Side chains at the interface of a minibinder and a bacterial immunity protein

A phenylalanine beside an isoleucine forms a greasy patch on an otherwise largely polar, acid-rich site of the target, a contact-dependent growth inhibition system immunity protein from Enterobacterales. The binder is a helical minibinder of 68 residues.

Target sequence: MDADMSKLCEMDNLVVAYFGQDCDIFDPDMDFDNLLNEYLATSHPFNLRMLLANIQEFEQDPDGLAIFSERYKHDFWPDRWDMTAEQWIGIVKERVINNLHTNGHSSELSHF

Starting binder sequence: MEEEVRRIVRRLGKEEFLRLLREFARREGLSDRLIDFVAENLAIGNWHVVTRVYRRAREFVLSEVARR

Modelled complex:
Amino acid sequence: MDADMSKLCEMDNLVVAYFGQDCDIFDPDMDFDNLLNEYLATSHPFNLRMLLANIQEFEQDPDGLAIFSERYKHDFWPDRWDMTAEQWIGIVKERVINNLHTNGHSSELSHF
Amino acid sequence: MEEEVRRIVRRLGKEEFLRLLREFARREGLSDRLIDFVAENLAIGNWHVVTRVYRRAREFVLSEVARR
Repeated sequence: MDADMSKLCEMDNLVVAYFGQDCDIFDPDMDFDNLLNEYLATSHPFNLRMLLANIQEFEQDPDGLAIFSERYKHDFWPDRWDMTAEQWIGIVKERVINNLHTNGHSSELSHF
Repeated sequence: MEEEVRRIVRRLGKEEFLRLLREFARREGLSDRLIDFVAENLAIGNWHVVTRVYRRAREFVLSEVARR
């Protein structure tokens, strides 16, 4: 009975539950955009901000890509989508930022 | 949907809820890895992944609950 908080982060949710070994059951085409759009459409803005924080942690660590790849080596092969892990992370980051701007437009504007 | 799955888990208990999800997973071909991940999140009260899998299993789970 271990509460292992170091293993559970928002990136785990995206990788394991949306882009992992079961993705063909959730989307038979295993289409990158379909899978990511489902995550974006079903995630609370809090989850999206946590994901961006996780990405920032990986980007700020000089070993971040290696740590990311090792953490998910059994769950996730981005070359399935003709991407490196770095490319996949970059595309996800851009899409999450754009989603927060577009869908959080009225609530996000209150902070500018 | 999170509120619905919270009610279902409260009613059934975590063990029975996970048992139903594993039966659904066997029928649909979902991996044990995914259901184990759901169990980890359920144990710490992180409902995002639990809700995603429940949404897929919803009709099966509700049907099983109705038979009681």

All structures and changes in binding described here come from computation, with nothing measured at the bench. Each round makes one or two substitutions in the reference, meaning the best design so far, and these carry forward only if the variant ranks better.

Round 1. What happens with L30F, in a binder loop, together with R33M in helix 3?

Result: The variant ranks far worse. In the reference, L30 rests against target D22, I25 and F26, while R33 touches target V16 and forms a salt bridge with D75. Methionine cannot supply that charge and phenylalanine may crowd the loop, but the variant has no reliable modelled position, and neither substitution can be singled out.

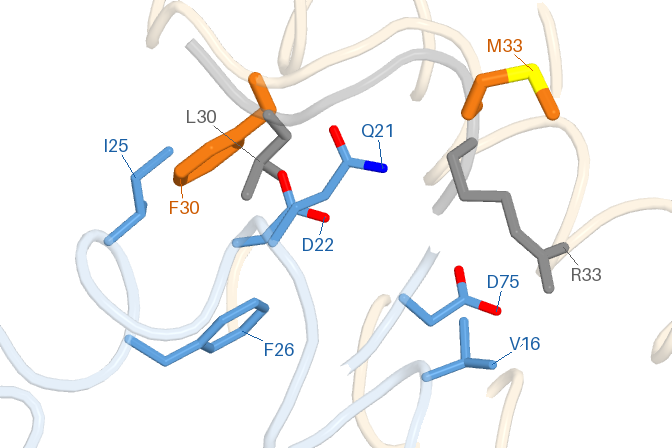
L30F and R33M overlaid on the reference pose, with old side chains gray, new ones orange, and target residues including D22, F26 and D75 blue. Only one of the repeated predictions is pictured each time, with dashes for its possible hydrogen bonds; only those that persist from model to model count as bonds in the text.

Round 2. How does the binder fare with H48K in helix 4?

Result: Predicted binding is reduced. H48 hydrogen bonds to target E10 and S43 and lies against Y39. A flexible lysine may reproduce the compact ring's contacts poorly here, though the new complex is too uncertain to show this.

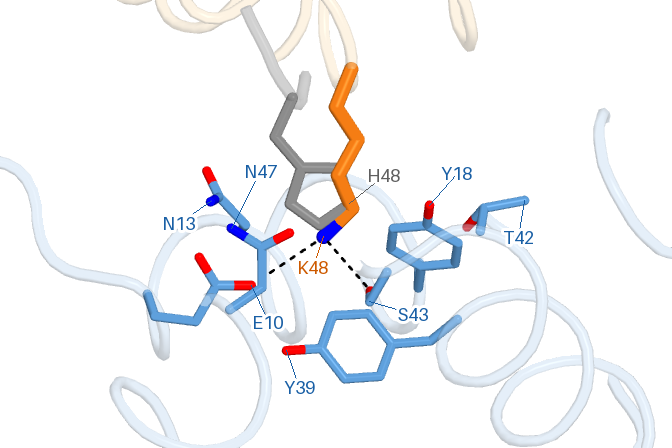
H48K with target residues including E10, Y39 and S43.

Round 3. What follows from pairing I44Q in helix 3 with V49I in helix 4?

Result: There is a large predicted loss. I44 normally meets target L8, and V49 sits against target N13 and A17. The variant cannot be placed with confidence. Making a greasy contact polar, adding bulk in a close fit, or both could be responsible.

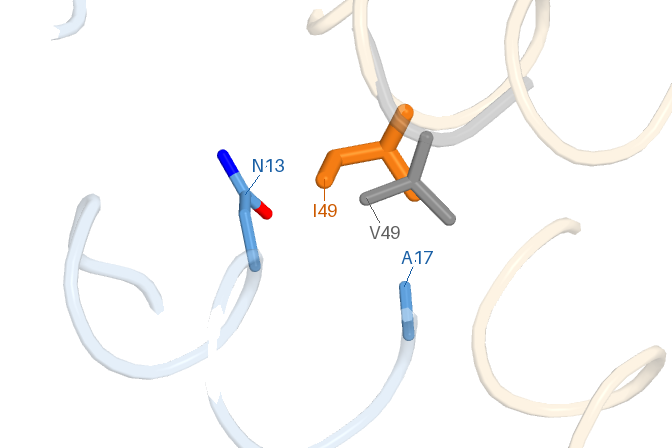
V49I overlaid on the reference pose, beside target N13 and A17.

Round 4. What does R52K, which keeps the positive charge, do in helix 4?

Result: Predicted affinity falls sharply. R52 forms a salt bridge with target E38, hydrogen bonds to the backbone of A17, and lies against A17, Y18 and F26. The shorter lysine may be unable to span these partners in this design, but no dependable pose is available to check.

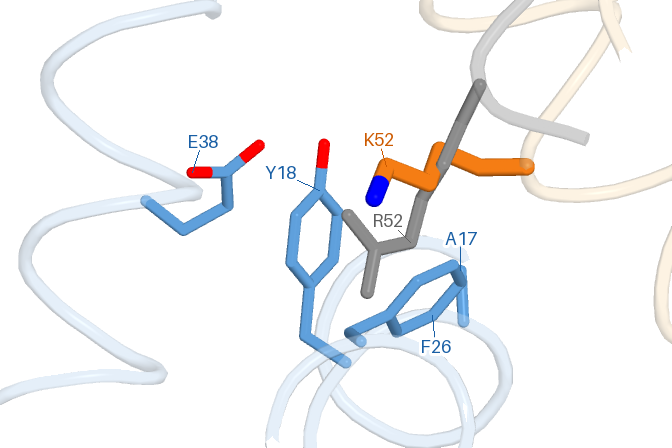
R52K among target A17, Y18, F26 and E38.

Round 5. How do S31D in the loop and R33F in helix 3 perform together?

Result: The pair ranks far worse. S31 touches target Q21 and hydrogen bonds to D22 through both backbone and side chain. Aspartate would put like charges together there, and phenylalanine cannot keep the salt bridge from R33 to target D75. Either could matter, and the variant's placement is unresolved.

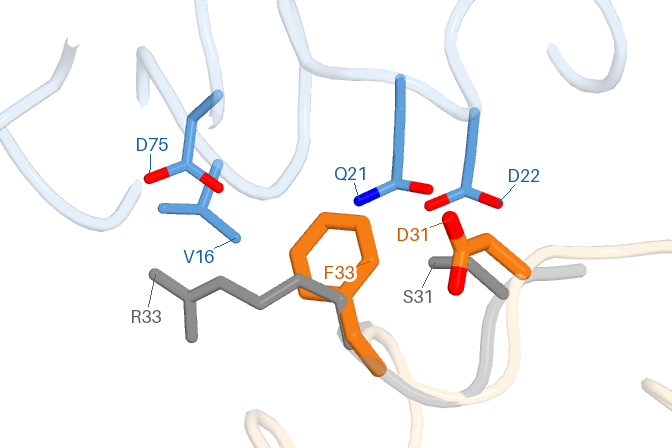
S31D and R33F overlaid on the reference pose, near target V16, Q21, D22 and D75.

Round 6. What is the effect of H48Y in helix 4?

Result: Predicted binding is greatly reduced. Tyrosine retains a ring, but its greater length may not suit the hydrogen bonds that histidine makes to target E10 and S43. Without a trustworthy pose, this remains an inference.

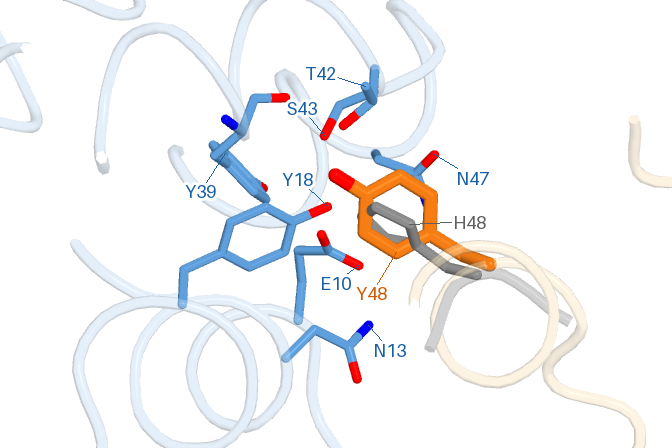
H48Y overlaid on the reference pose, with target residues including E10, Y39 and S43.

Round 7. What comes of V5A in helix 1?

Result: Predicted binding is essentially unchanged. Neither valine nor alanine makes lasting contact with the target, which fits the outcome, although binder R56 loses its contact with target F26. The starting design remains the reference.

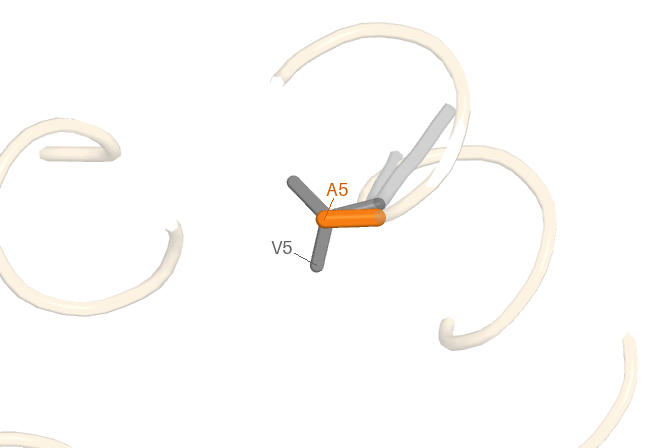
V5A, with no target residue near enough to draw.

Round 8. How does the design respond to F37V in helix 3?

Result: It ranks better and becomes the reference. F37 spreads across target L8, D12, N13 and V16, whereas valine keeps only N13 and V16. Binder N41 gains a hydrogen bond to target N13, and binder R56 reaches target I25. The smaller side chain may let the helices settle more favorably, even though binder L30 leaves target F26 and binder E40 approaches the like charge of target D12.

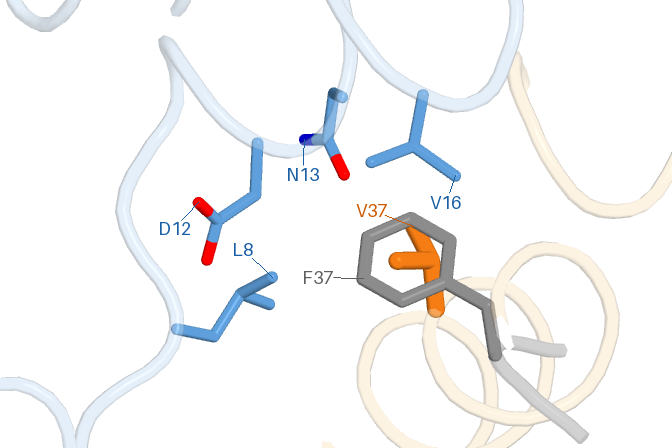
F37V facing target L8, D12, N13 and V16.

Round 9. With V37 in place, what does R56M do in helix 4?

Result: The ranking stays about level. Arginine lies against target I25 and F26, while methionine touches only F26. This suggests that nonpolar contact with the ring serves here without a positive charge.

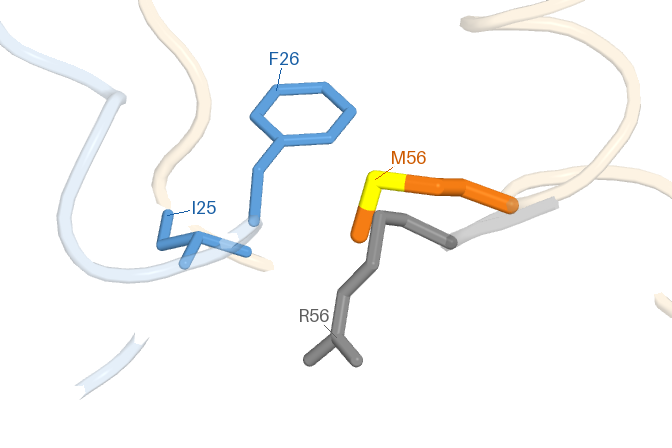
R56M beside target I25 and F26.

Round 10. What does H48K do in helix 4 of the V37 reference?

Result: Predicted affinity holds about steady, so H48 stays. Here histidine hydrogen bonds to target E10 and Y18 and touches N13 and Y39. Lysine instead forms a salt bridge with E10, meets target T42 and S43, and hydrogen bonds to S43. In this setting, unlike round 2, the trade appears even.

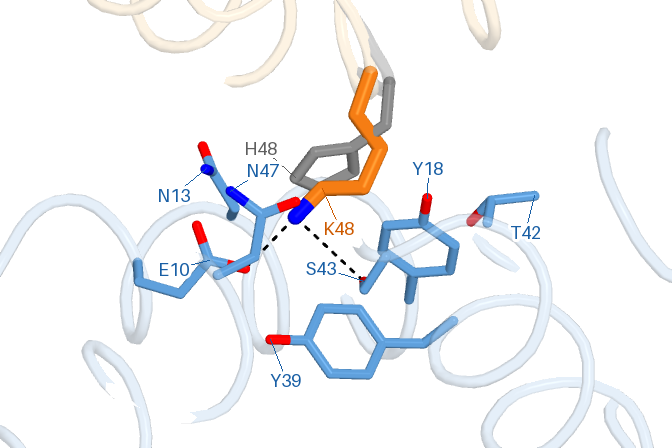
H48K with target residues including E10, Y18, T42 and S43.

Round 11. What happens when L30H in the loop accompanies E40A in helix 3?

Result: Predicted affinity falls. H30 keeps leucine's contacts with target D22 and I25 and adds a hydrogen bond to D22, while A40 removes the negative charge near target D12. However, binder S31 loses its contact with target Q21 and its backbone hydrogen bond to D22, and binder L34 leaves target F26. A disturbed loop may outweigh the apparent benefits, though the two substitutions are not separated.

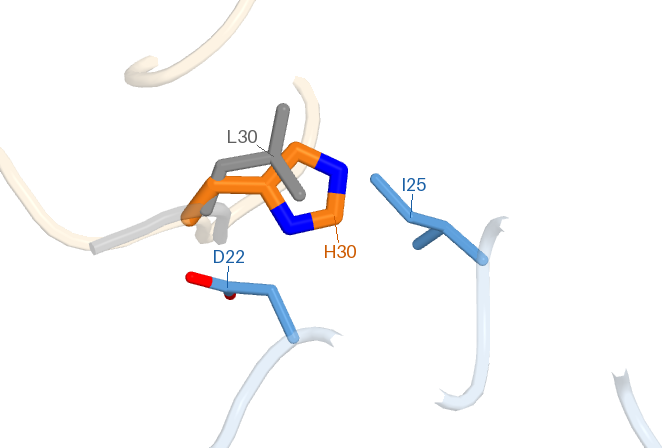
L30H next to target D22 and I25.

Round 12. How does N41S in helix 3 compare with the reference?

Result: It ranks about the same and is not kept. Serine hydrogen bonds to target N13 just as asparagine does, so either small polar side chain seems adequate.

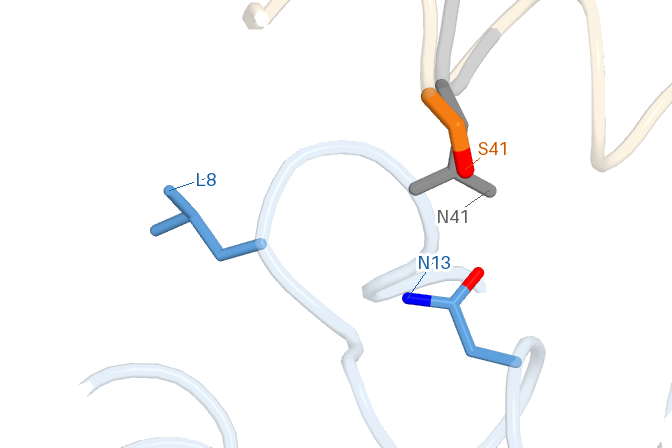
N41S near target L8 and N13.

Round 13. What is the outcome of N46S, in the loop before helix 4, with V49N in that helix?

Result: The pair brings a predicted loss. N46 only grazes target E10, N13 and N47, and serine grazes just N47. N49 exchanges valine's packing against target N13 and A17 for a hydrogen bond to N13, while binder H48 loses its hydrogen bonds to target E10 and Y18. New contacts from binder R33 to the target R71 backbone and from binder R52 to target E38 apparently do not compensate. Polarity at position 49 is a plausible cause, but is not tested alone.

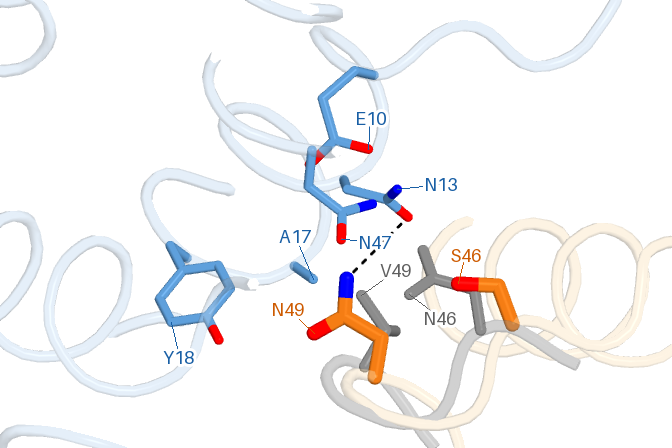
N46S and V49N with target E10, N13, A17, Y18 and N47.

Round 14. What does R52K do in helix 4 of the V37 reference?

Result: Predicted binding is improved, and K52 joins V37 in the reference. Lysine gives up arginine's hydrogen bond to the target A17 backbone, but keeps Y18, F26 and the E38 salt bridge, and also lies along E38. Binder L30 regains target F26, and binder H48 meets target S43. Only F37V distinguishes this variant from that of round 4, so the smaller residue at 37 may allow a fit that suits lysine's shorter reach.

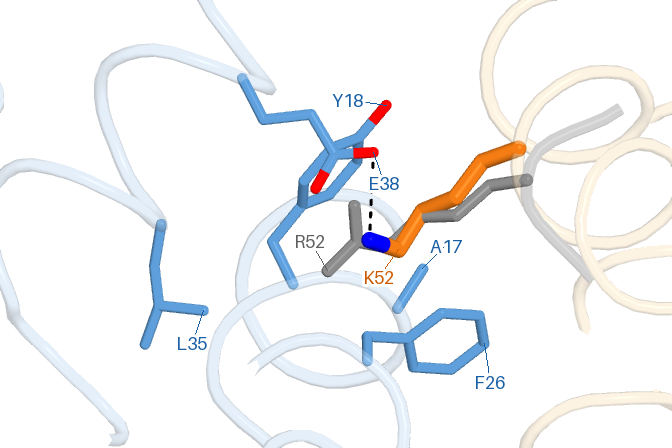
R52K among target A17, Y18, F26, L35 and E38.

Round 15. How does H48K fare in helix 4 alongside V37 and K52?

Result: Predicted affinity falls steeply. H48 now hydrogen bonds to target E10 and Y18 and nestles among N13, Y18, Y39, S43 and N47. Lysine manages only contact with target T42 and a hydrogen bond to S43. Binder L30 and L34 both leave target F26, binder E40 loses a contact with target L8, and binder R33 lies against target D75 but nears the like charge of R71. These distant changes suggest that the whole binder shifts.

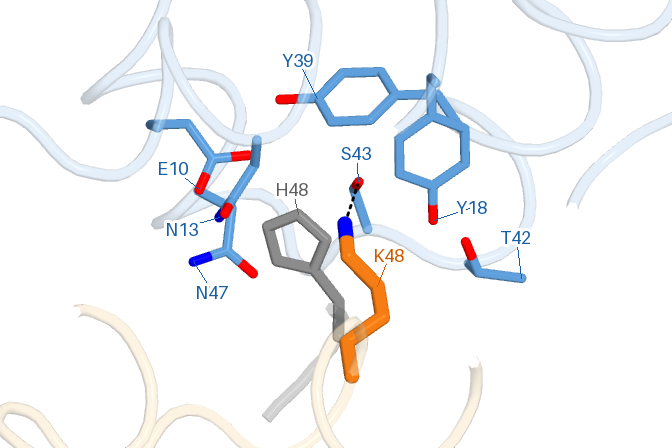
H48K with target residues including E10, Y18, T42, S43 and N47.

Round 16. What happens when E40L in helix 3 is combined with H48K in helix 4?

Result: This design ranks far worse. L40 touches target C9, where glutamate touches L8. K48 again trades histidine's network for target T42 and S43, binder L30 and L34 lose target F26, and binder N46 loses the hydrogen bond it now makes to target N47. Round 15 shows that H48K is enough for a large predicted loss, and E40L does not rescue it.

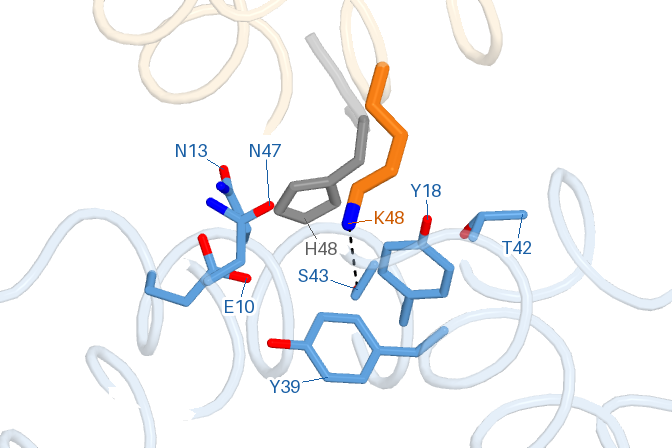
H48K with target residues including T42, S43 and N47.

Round 17. What about E23R in helix 2 combined with H48K in helix 4?

Result: The predicted loss is again large. Neither residue at binder position 23 has a stable target partner. K48 forms a salt bridge with target E10 besides meeting T42 and S43, yet the packing losses at target F26 and L8 from round 15 recur. Charge pairing seems insufficient to replace histidine in this reference.

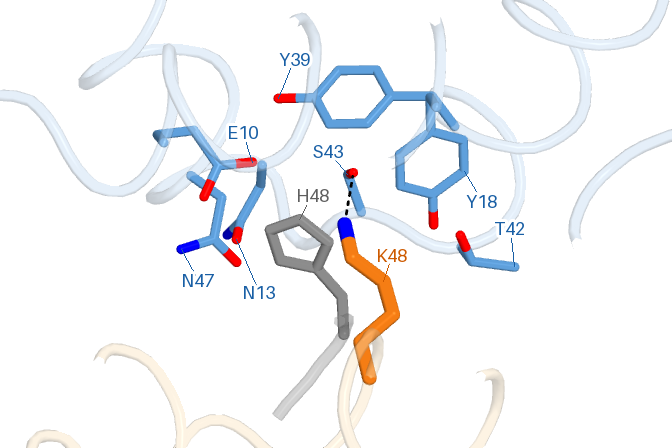
H48K with target residues including E10, T42 and S43.

Round 18. How do V5A in helix 1 and N46Q in the loop before helix 4 fare together?

Result: Predicted affinity rises, and both are kept. Position 5 still has no lasting target contact, and Q46 hydrogen bonds to target N47 as N46 does, while binder H48 loses its hydrogen bond and packing with target Y18. The contacts do not explain the gain. V5A alone makes little difference in round 7, but that is a different reference, so N46Q cannot take sole credit.

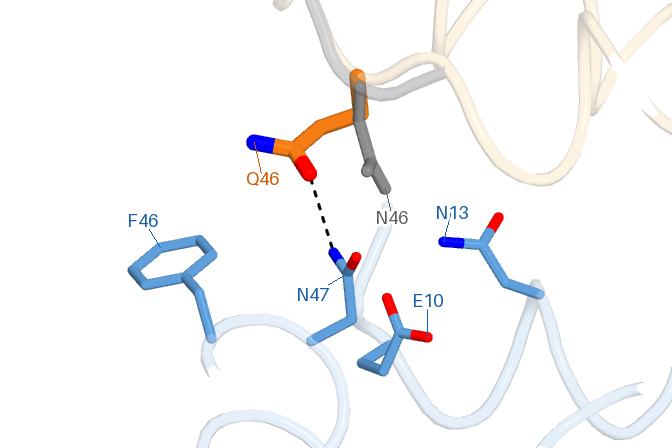
N46Q near target E10, N13, F46 and N47.

The best design overall is that of round 18, carrying V5A, F37V, N46Q and R52K. It ranks far better than the start, and its interface is predicted with confidence.

Final binder sequence: MEEEARRIVRRLGKEEFLRLLREFARREGLSDRLIDVVAENLAIGQWHVVTKVYRRAREFVLSEVARR

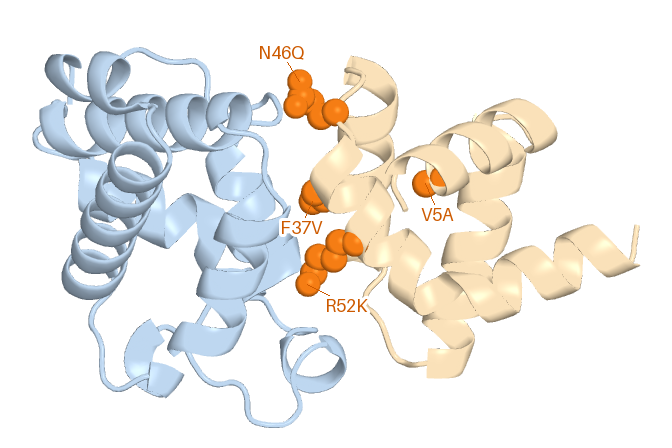
The whole final complex, with the target pale blue, the binder pale orange and the side chains that differ from the start as orange spheres.

For this target, the predictions favor modest nonpolar side chains bordered by well-placed polar ones. Binder L30 and L34 cover target F26 with help from K52 and R56, and methionine serves about equally at 56. Valine is preferred to phenylalanine at 37, against target N13 and V16, while binder V49 meets target A17 and binder I44 meets target L8.

Among polar contacts, the favored design pairs S31 with target D22, R33 with target D75, asparagine at 41 with target N13 (serine is tolerated), and Q46 with target N47. Histidine at 48, facing target E10, is the most dependable choice tried, since lysine at best matches it and tyrosine ranks far worse. Position 52 offers a positive charge to target E38, with lysine favored over arginine only once V37 is present.

The predictions argue against replacing H48 and, less firmly because the evidence comes from paired substitutions, against removing the charge at 33, placing an acid at 31, putting a ring at 30, or making 44 or 49 polar. They also show that an added hydrogen bond need not bring a gain, and that a substitution's value can reverse when another part of the interface changes.